# Antibody Recognition of a ClpX-type ZB Domain

The target is the ClpX-type ZB domain-containing protein from Photorhabdus.

Target sequence: MIANNKHWCNFCGKSQDEVNAIVSGMNNSDICDSCVLRCVGTLILKDGNKLNESANITDSASHQ

Starting antibody, heavy and light chains: VH: EVQLQQSGPELEKPGASVKISCMASGYLVALSYINWVKQSNGKSLEWIGNILPLLSTARYNQKFKDKATLTVDKSSSTAYMQLKSLTSEDSAVYYCARISPRDAPGGVMDYWGQGTSVTVSS VL: DIVMTQSPATLSVTPGDRVSLSCRASQSVRSYLHWYQQKSHESPRLLIKYASESVIPSRFSGSGSGSDFTLSINSVEPEDVGVYYCQNGLSKTLTFGSGTKLEIK

This is the structural model for those sequences.
């Protein structure tokens, strides 16, 4: 999201100055490069869980 | 099991270059940053930079931008760090360390290599 | 760069003591603060991520946010001897504190 003349990642809350890249979407939404990687990692583990049903992985986004 | 296996100790002369390696296995290597950390005098830790194997994109601490070059060979899952124009101040233990995709936004280094000692004799 | 200041530099304790190690950041790192243990002749090992998330169930706990952080050991054991580092994860350049050496007297 845009605030104070900067882009902020809506996923981790880092500003454009704290990350290496920002990708913008609709409705004043932004995601940073490292959060894109986190999303890919989450989706891969989700597929593994469906195949194995043995993985017990805590999402770090829930640490609020 | 996650493993980061580093190359062995190096003894070099001032002005030389050295290239040390970090072979990664046991996880999805392409999507995890490989970081390099300098430990001086057995205590001070300094982050040198990282590389993302998927894109072969390296990022550097400005202090080391003219000293270190980070590369990766995707086919062997091996990251490399080259140190050029060696001086005695480059004598240290160098670690590679993983940042997994899950913890990429936090900069969390969850697994570390065993370290590579570099000694620059005057 | 965000400077991480750790205190004390050395902490000498008796087994069974409860101890606290301090880490201060020169600017807010919010909760992007991680703790590592390094035993003699070993690589650093992650203990705590995001200020308070324990990686391994143990006697170690973390607290704080912003610029002041604490690592607590509720009952020190001889195997805890080593150096403890805090690490900033907020900025593009990752930075470490100078470490606190824990030793048994």
């Amino acid at each position: 999201m845009i605030a104070n003349n900067k882009h902020w990642c809506n996923f981790c809350g880092k500003s454009q100055d704290e990350v290496n890249a920002i990708v913008s979407g609709m409705n004043n939404s932004d995601i940073c490069d490292s959060c894109v990687l986190r999303c890919v990692g989450t989706l891969i583990l989700k597929d593994g869980n469906k195949l194995n049903e043995s993985a017990n992985i805590t999402d770090s986004a829930s640490h609020q | 099991e996650v493993q980061l296996q580093q190359s062995g100790p190096e003894l070099e002369k001032p002005g030389a270059s050295v290239k040390i390696s970090c072979m990664a296995s046991g996880y999805l290597v392409a999507l995890s940053y490989i970081n390099w950390v300098k430990q001086s005098n057995g205590k001070s830790l300094e982050w040198i930079g990282n590389i993302l194997p998927l894109l072969s994109t390296a990022r550097y601490n400005q202090k080391f931008k003219d000293k270190a070059t980070l590369t990766v060979d995707k086919s062997s899952s091996t990251a490399y760090m080259q140190l050029k124009s060696l001086t005695s101040e480059d004598s240290a233990v160098y670690y590679c360390a993983r940042i997994s995709p899950r913890d990429a936004p936090g900069g969390v280094m969850d697994y570390w290599g065993q370290g590579t000692s570099v000694t620059v004799s005057s | 760069d965000i400077v991480m200041t750790q205190s004390p530099a050395t902490l000498s304790v008796t087994p069974g003591d409860r101890v606290s190690l301090s880490c201060r950041a020169s600017q807010s790192v919010r909760s992007y603060l991680h703790w590592y243990q390094q035993k003699s002749h070993e690589s650093p090992r992650l203990l705590i991520k995001y200020a308070s998330e324990s990686v391994i169930p143990s006697r170690f706990s973390g607290s704080g946010s912003g610029s002041d952080f604490t690592l607590s050991i509720n009952s020190v054991e001889p195997e805890d001897v080593g150096v403890y580092y805090c690490q900033n994860g907020l900025s593009k350049t990752l930075t470490f504190g100078s470490g606190t050496k824990l030793e048994i007297k």

The structures and the binding outcomes discussed here are all computed from models, and none has been tested by experiment.

## The heavy-chain tip and the light-chain edge

The first variant carried the heavy-chain substitution R102N. Residues are numbered sequentially along each chain, and R102 sat in CDR-H3, where its long side chain lay against target I57. Under R102N, the interface with the target was predicted to become neither stronger nor weaker, so the starting antibody remained the best design so far. The shorter, uncharged N102 made only marginal contact with target R38 and T42. The arginine's contact with I57 was probably worth little, since losing it carried no predicted cost.

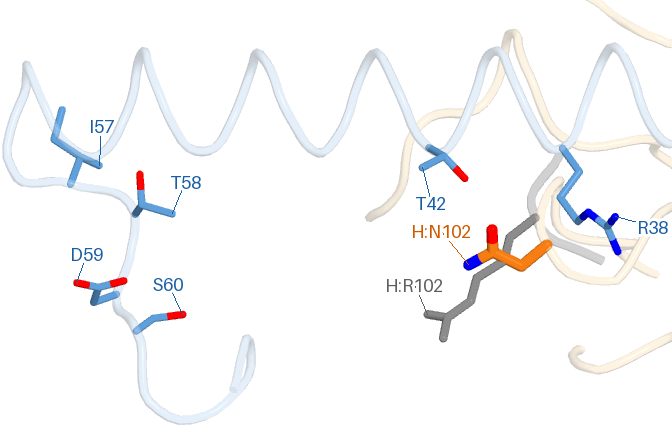
Close-up of heavy-chain R102N near target R38, T42 and I57, with the old side chain in gray, the new one in orange and the target's residues in blue. Dashes in these pictures mark polar contacts in a single prediction; the text goes by what most predictions agree on, which may be fewer bonds.

The next variant, built on the same antibody, carried light-chain Y32R. Y32 belonged to CDR-L1. Its side chain hydrogen-bonded to the backbone of target C12, and it also rested against target K14. Here is the takeaway for Y32R: predicted binding deteriorated by a large margin, and the substitution was dropped. R32 kept the hydrogen bond to C12 but lost the contact with K14. Elsewhere, heavy-chain L31 gained a contact with target I44, while light-chain Y50 lost its contact with target H63. A likely reason is charge: arginine and lysine are both positive, so R32 suits the neighborhood of K14 poorly, whereas an aromatic ring can lie against a lysine.

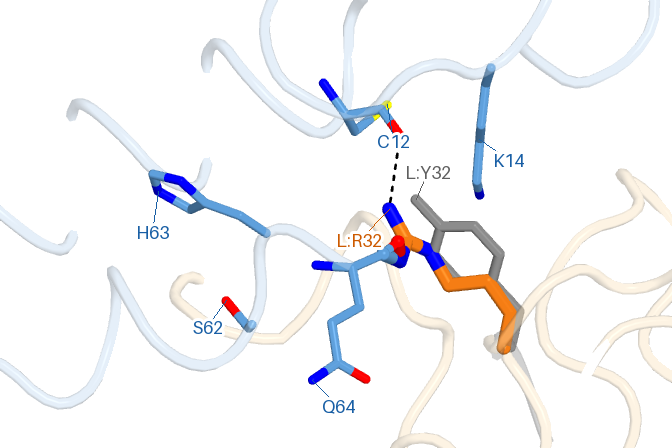
Close-up of light-chain Y32R near target C12, K14 and H63.

## Around N20, D33 and the central helix

Three substitutions then came together: heavy-chain L31M, heavy-chain R59H and light-chain Y50Q. In CDR-H1, L31 touched target L37 and V40. In CDR-H2, R59 hydrogen-bonded to target N20, lay against it, and formed a salt bridge with target D33. In CDR-L2, Y50 touched target H63. Following this triple substitution, the modeled complex showed unchanged binding, and the best design so far stayed in place. M31 kept V40 but not L37, H59 kept N20 but lost the salt bridge, and Q50 had no lasting contact. The antibody also settled into a shifted pose in which heavy-chain Y33 hydrogen-bonded to D33. That new bond may have offset some of the losses, though the three effects cannot be separated.

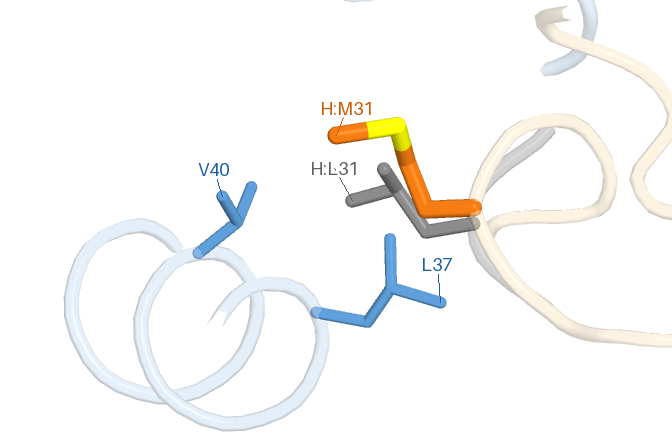
Close-up of heavy-chain L31M near target L37 and V40, with the old binder laid onto the new pose.

Heavy-chain P105S came next. P105, in CDR-H3, lay against target S34, C35 and R38, and its backbone hydrogen-bonded to target K14. The modeled complex suggested that P105S, versus the best design so far, did not change binding to the target, and proline was retained. S105 kept the backbone hydrogen bond to K14 but touched C12 in place of the other three residues. The pose shifted: heavy-chain Y33 gained hydrogen bonds to N20 and D33, light-chain K92 reached D17, and light-chain Y50 lost H63. The smaller serine gave up contact surface, and the new polar contacts plausibly made up for it.

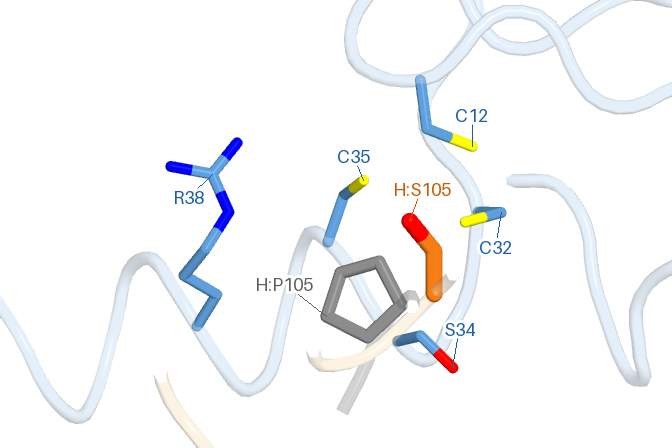
Close-up of heavy-chain P105S near target C12, S34, C35 and R38.

Heavy-chain R59S tested the CDR-H2 position alone. As before, R59 contacted N20 by hydrogen bond and by packing, and paired with the opposite charge of D33. Once the R59S variant was considered, binding to the target was expected to stay level with the best design so far, which was therefore kept. S59 preserved the hydrogen bond to N20 but not the salt bridge. Heavy-chain Y33 hydrogen-bonded to D33, P101 formed a backbone-to-backbone hydrogen bond with target R38, and R102 touched target G41, while L31 lost V40. The salt bridge seems dispensable, perhaps because Y33 can supply a different polar partner for D33.

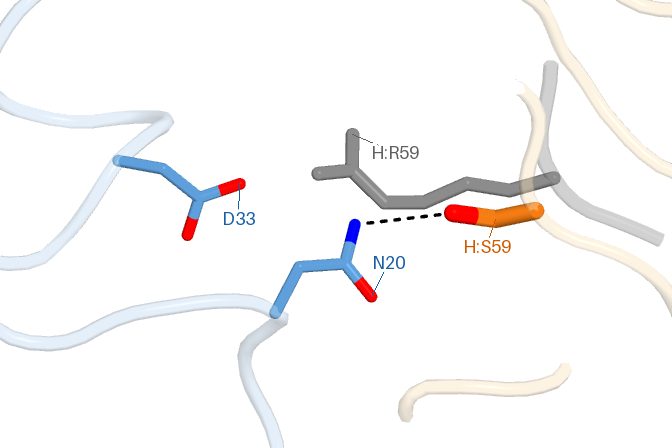
Close-up of heavy-chain R59S near target N20 and D33.

## The light-chain second loop and its neighbor

Light-chain E53S changed a CDR-L2 residue that only grazed target H63. Under E53S, the interface with the target was predicted to be neither stronger nor weaker, and E53 stayed. S53 had no lasting target contact. In a shifted pose, heavy-chain P101 gained a backbone-to-backbone hydrogen bond with R38 and R102 touched target L45, while light-chain Y50 lost H63. A residue so peripheral probably had little to lose.

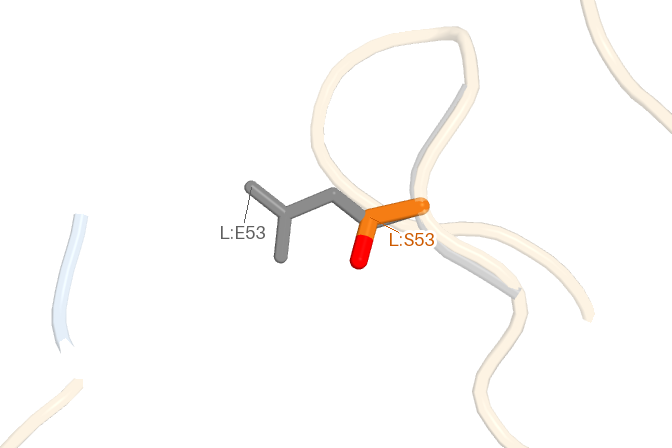
Close-up of light-chain E53S, with the old binder laid onto the new pose and no target residue close enough to be drawn.

Light-chain Y50T, also in CDR-L2, replaced the tyrosine that touched H63. Here is the takeaway for Y50T: predicted binding held steady, and the best design so far was again unchanged. T50 was too short to keep a lasting contact, and the pose shifted. The contact with H63 appears to contribute little.

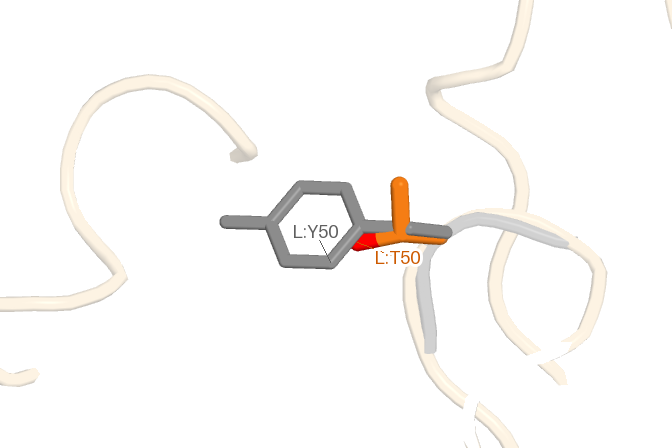
Close-up of light-chain Y50T, with the old binder laid onto the new pose and no target residue close enough to be drawn.

Light-chain G89L put a bulky side chain into CDR-L3, where the backbone of G89 hydrogen-bonded to target K14. Following G89L, the modeled complex showed severely impaired binding, and the glycine was kept. The backbone hydrogen bond survived, and heavy-chain Y33 even gained hydrogen bonds to N20 and D33. However, the pose shifted, heavy-chain P105 lost R38 and light-chain Y50 lost H63. Glycine has no side chain, so the likeliest problem is the room that leucine demands.

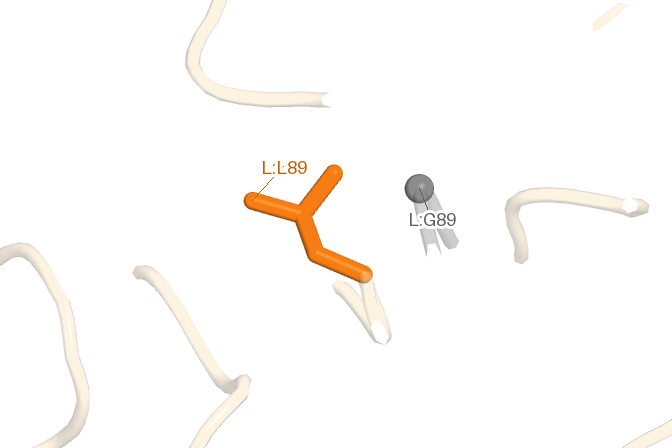
Close-up of light-chain G89L, with no target residue close enough to be drawn.

## CDR-L1 opposite K14 and E18

Light-chain Y32F returned to the tyrosine that hydrogen-bonded to the backbone of C12 and rested against K14. The substitution removed only the hydroxyl group. The modeled complex suggested that Y32F, versus the best design so far, tightened binding to the target, and it was carried forward. F32 gave up the hydrogen bond to C12 but kept its contact with K14, in a shifted pose. The aromatic ring beside K14 thus appears to matter more than the hydroxyl.

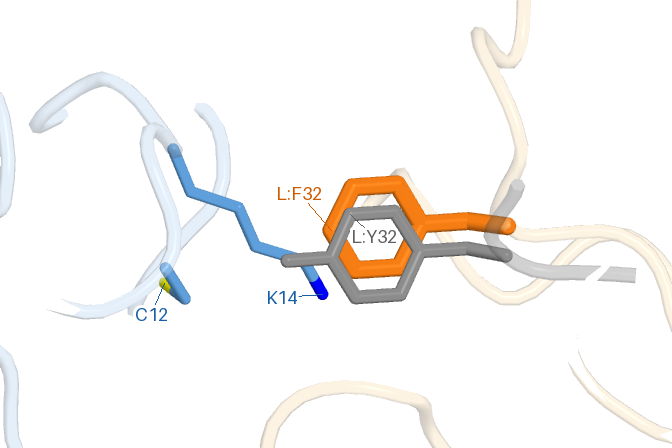
Close-up of light-chain Y32F near target C12 and K14.

Light-chain R30A was made in this updated design. R30, also in CDR-L1, hydrogen-bonded through its side chain to the backbone of target G13 and formed a salt bridge with target E18. Once the R30A variant was considered, binding to the target was expected to decrease relative to the best design so far, and R30 was retained. A30 made no lasting contact, and the pose shifted. Alanine can provide neither the positive charge nor the hydrogen bond, which probably explains the loss.

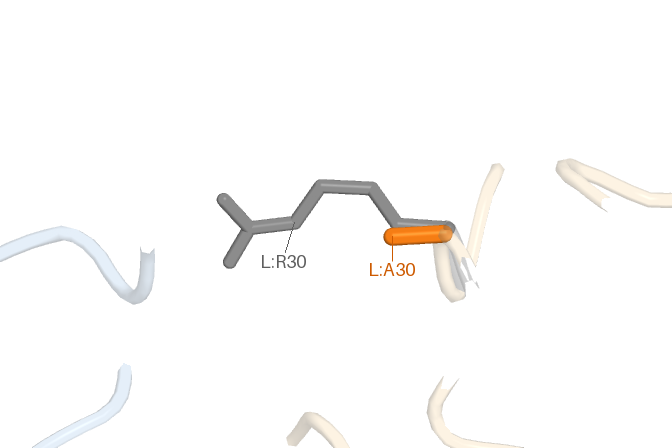
Close-up of light-chain R30A, with the old binder laid onto the new pose and no target residue close enough to be drawn.

Another triple variant combined heavy-chain R102Y, heavy-chain A104V and light-chain F32L. In the current pose R102 made only slight contact with R38 and L45, A104 touched S34, and F32 lay against K14. Under these three substitutions, the interface with the target was predicted to become much weaker, and all three were discarded. Y102 now rested on L45, V104 touched C12 instead of S34, and L32 was left with only a trace of contact with K14. Heavy-chain Y33 gained a hydrogen bond to D33 as the pose shifted. Losing the aromatic ring at light-chain 32 is a plausible contributor, but the combination cannot assign the blame.

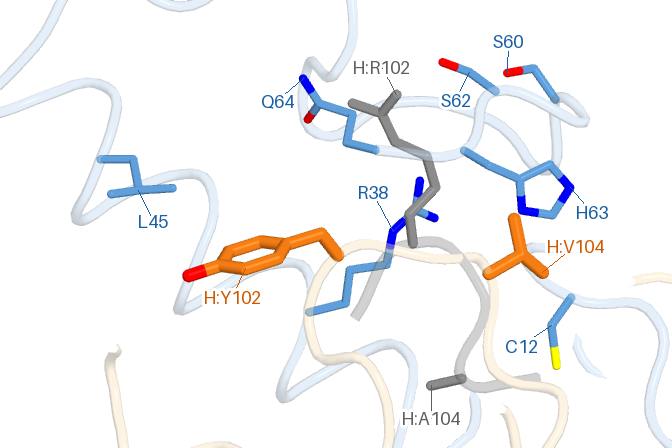
Close-up of heavy-chain R102Y and A104V near target C12, R38 and L45.

## CDR-L3 and the heavy-chain flank

Light-chain G89R tried a long, charged side chain at the glycine whose backbone hydrogen-bonded to K14. Here is the takeaway for G89R: predicted binding deteriorated, and G89 remained. The backbone hydrogen bond persisted, but R89 placed a positive charge close to that of K14. In the shifted pose, heavy-chain P101 gained a backbone-to-backbone hydrogen bond with R38, R102 touched G41 and A104 touched L37. Against that, heavy-chain L31 lost V40, P105 lost C12 and light-chain L90 lost its packing against K14. Bulk and like charge probably both counted against arginine.

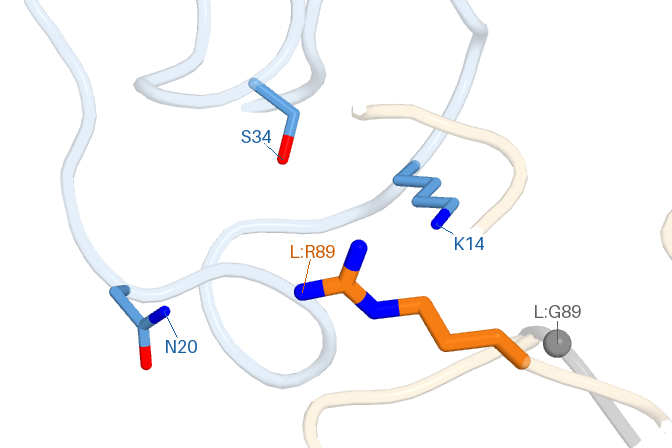
Close-up of light-chain G89R near target K14, N20 and S34.

Light-chain K92R exchanged one positively charged CDR-L3 residue for another. K92 lay against target E18 and V19. Following K92R, the modeled complex showed unchanged binding, and lysine stayed in the best design so far. R92 kept both neighbors, added D17, and hydrogen-bonded through its side chain to the backbones of Q16, D17 and V19, in a shifted pose. Keeping the positive charge beside acidic E18 may explain why the exchange was tolerated; the contacts do not show why the extra hydrogen bonds brought no predicted gain.

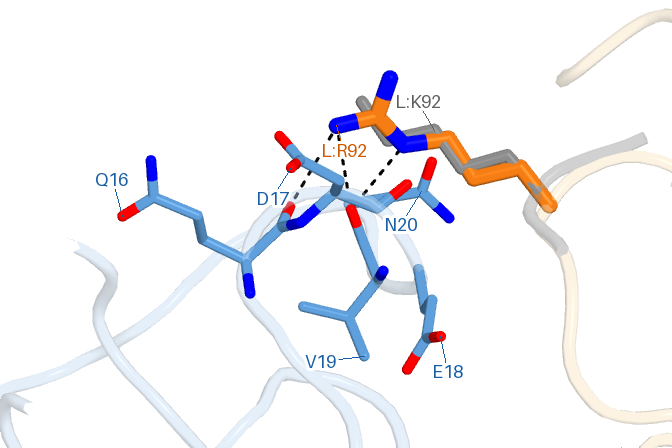
Close-up of light-chain K92R near target Q16, D17, E18 and V19.

Heavy-chain L28N put a polar side chain into CDR-H1, where L28 lay against target I44. The modeled complex suggested that L28N, versus the best design so far, did not change binding to the target, and leucine was kept. N28 had only a faint contact with I44, while heavy-chain P101 gained one with G41 in a shifted pose. That gain may have compensated for the lost apolar contact.

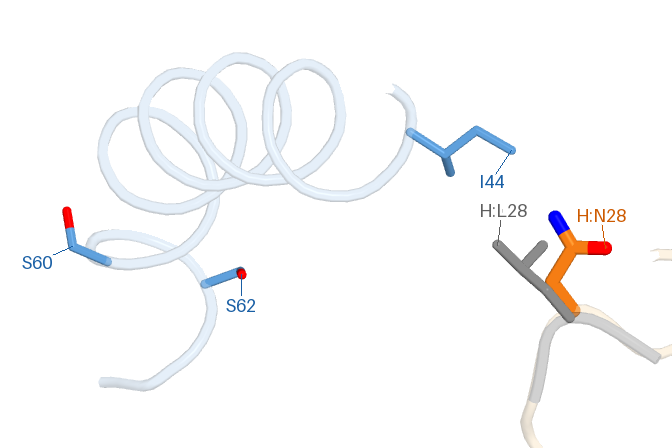
Close-up of heavy-chain L28N near target I44, S60 and S62.

## Apolar contacts of CDR-H3 and CDR-H1

Heavy-chain R102L revisited the CDR-H3 arginine, which had only slight contact with R38 and L45. Once the R102L variant was considered, binding to the target was expected to increase relative to the best design so far, and leucine was carried forward. L102 lay against G41 and L45, and neighboring P101 also gained contact with G41 as the pose shifted. An apolar side chain plausibly suits L45 better than a charged one.

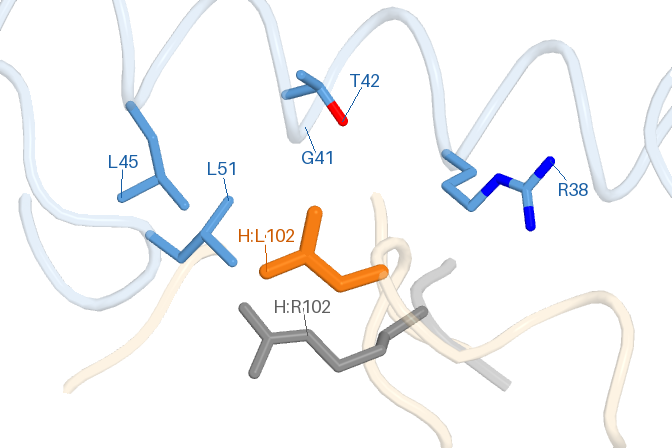
Close-up of heavy-chain R102L near target R38, G41 and L45.

The next variant joined heavy-chain Y27L, L31I and G107N. In CDR-H1, Y27 had only slight contact with target L51, E53 and T58, and L31 lay against V40. In CDR-H3, G107 had no lasting contact. Under these three substitutions, the interface with the target was predicted to become stronger, and all three were carried forward. L27 now touched L45, I31 kept V40, and N107 came just within reach of K14. Heavy-chain L28 also gained L45. The added apolar contact around L45 is a reasonable explanation, but no variant tested these substitutions separately.

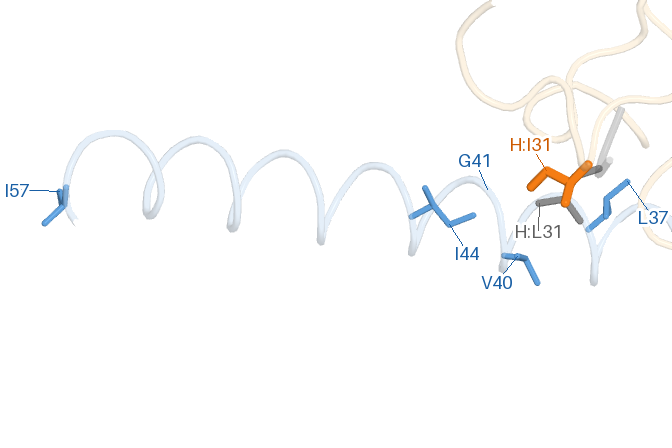
Close-up of heavy-chain L31I near target L37, V40 and I44.

Light-chain L90F enlarged a CDR-L3 residue that lay against K14 and E18 and whose backbone hydrogen-bonded to K14. Here is the takeaway for L90F: predicted binding held steady, and L90 was retained. F90 kept all of those contacts. Light-chain R30 gained packing against G13 but lost its salt bridge with E18, and K92 lost its hydrogen bond to the backbone of V19. Those losses may have canceled any benefit of the larger ring.

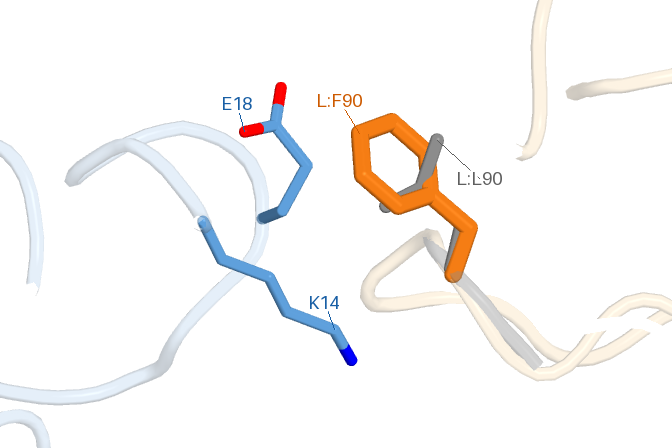
Close-up of light-chain L90F near target K14 and E18.

The overall best design therefore combined light-chain Y32F with heavy-chain R102L, Y27L, L31I and G107N. It was predicted to bind far better than the starting antibody.

Final antibody, heavy and light chains: VH: EVQLQQSGPELEKPGASVKISCMASGLLVAISYINWVKQSNGKSLEWIGNILPLLSTARYNQKFKDKATLTVDKSSSTAYMQLKSLTSEDSAVYYCARISPLDAPGNVMDYWGQGTSVTVSS VL: DIVMTQSPATLSVTPGDRVSLSCRASQSVRSFLHWYQQKSHESPRLLIKYASESVIPSRFSGSGSGSDFTLSINSVEPEDVGVYYCQNGLSKTLTFGSGTKLEIK

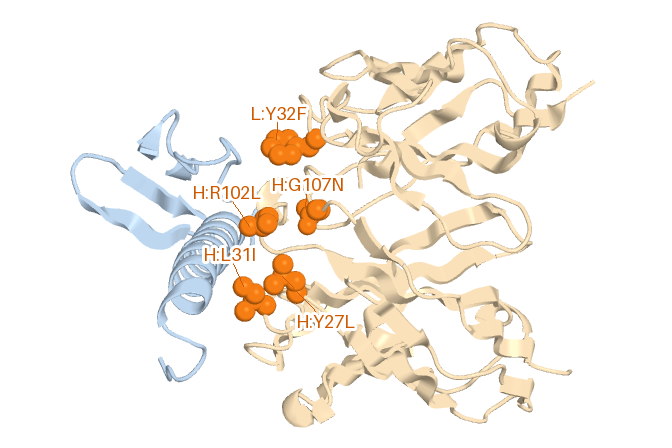
The whole final complex, with the target in pale blue, the binder in pale orange, and the side chains that differ from the start as orange spheres.

## What this target wants from a binder

The predictions favor an apolar heavy-chain surface against the target helix that includes L37, V40, G41, I44 and L45. Leucine at heavy-chain 102 has the clearest support, because it was tested alone. Leucine at 27 and isoleucine at 31 fit the same picture, but they arrived together with G107N, so their separate value is unknown. Heavy-chain 28 tolerated asparagine, so not every position on this face demands an apolar residue.

On the light chain, the predictions favor phenylalanine at 32, beside K14. Arginine there was strongly disfavored, and leucine appeared only in a combination that fared badly. R30 is worth keeping for its positive charge near E18 and its hydrogen bond to the backbone of G13. Position 89 should remain glycine, since both larger side chains were predicted to weaken binding even though the backbone hydrogen bond to K14 survived. Position 92 accepted either lysine or arginine, and position 90 either leucine or phenylalanine.

Other positions offer more freedom. Heavy-chain 59 did not need its salt bridge with D33, heavy-chain 105 accepted serine, and light-chain 50 and 53 tolerated loss of their contacts near H63. The main things to avoid are extra positive charge beside K14, bulk at light-chain 89, and loss of the arginine that faces E18.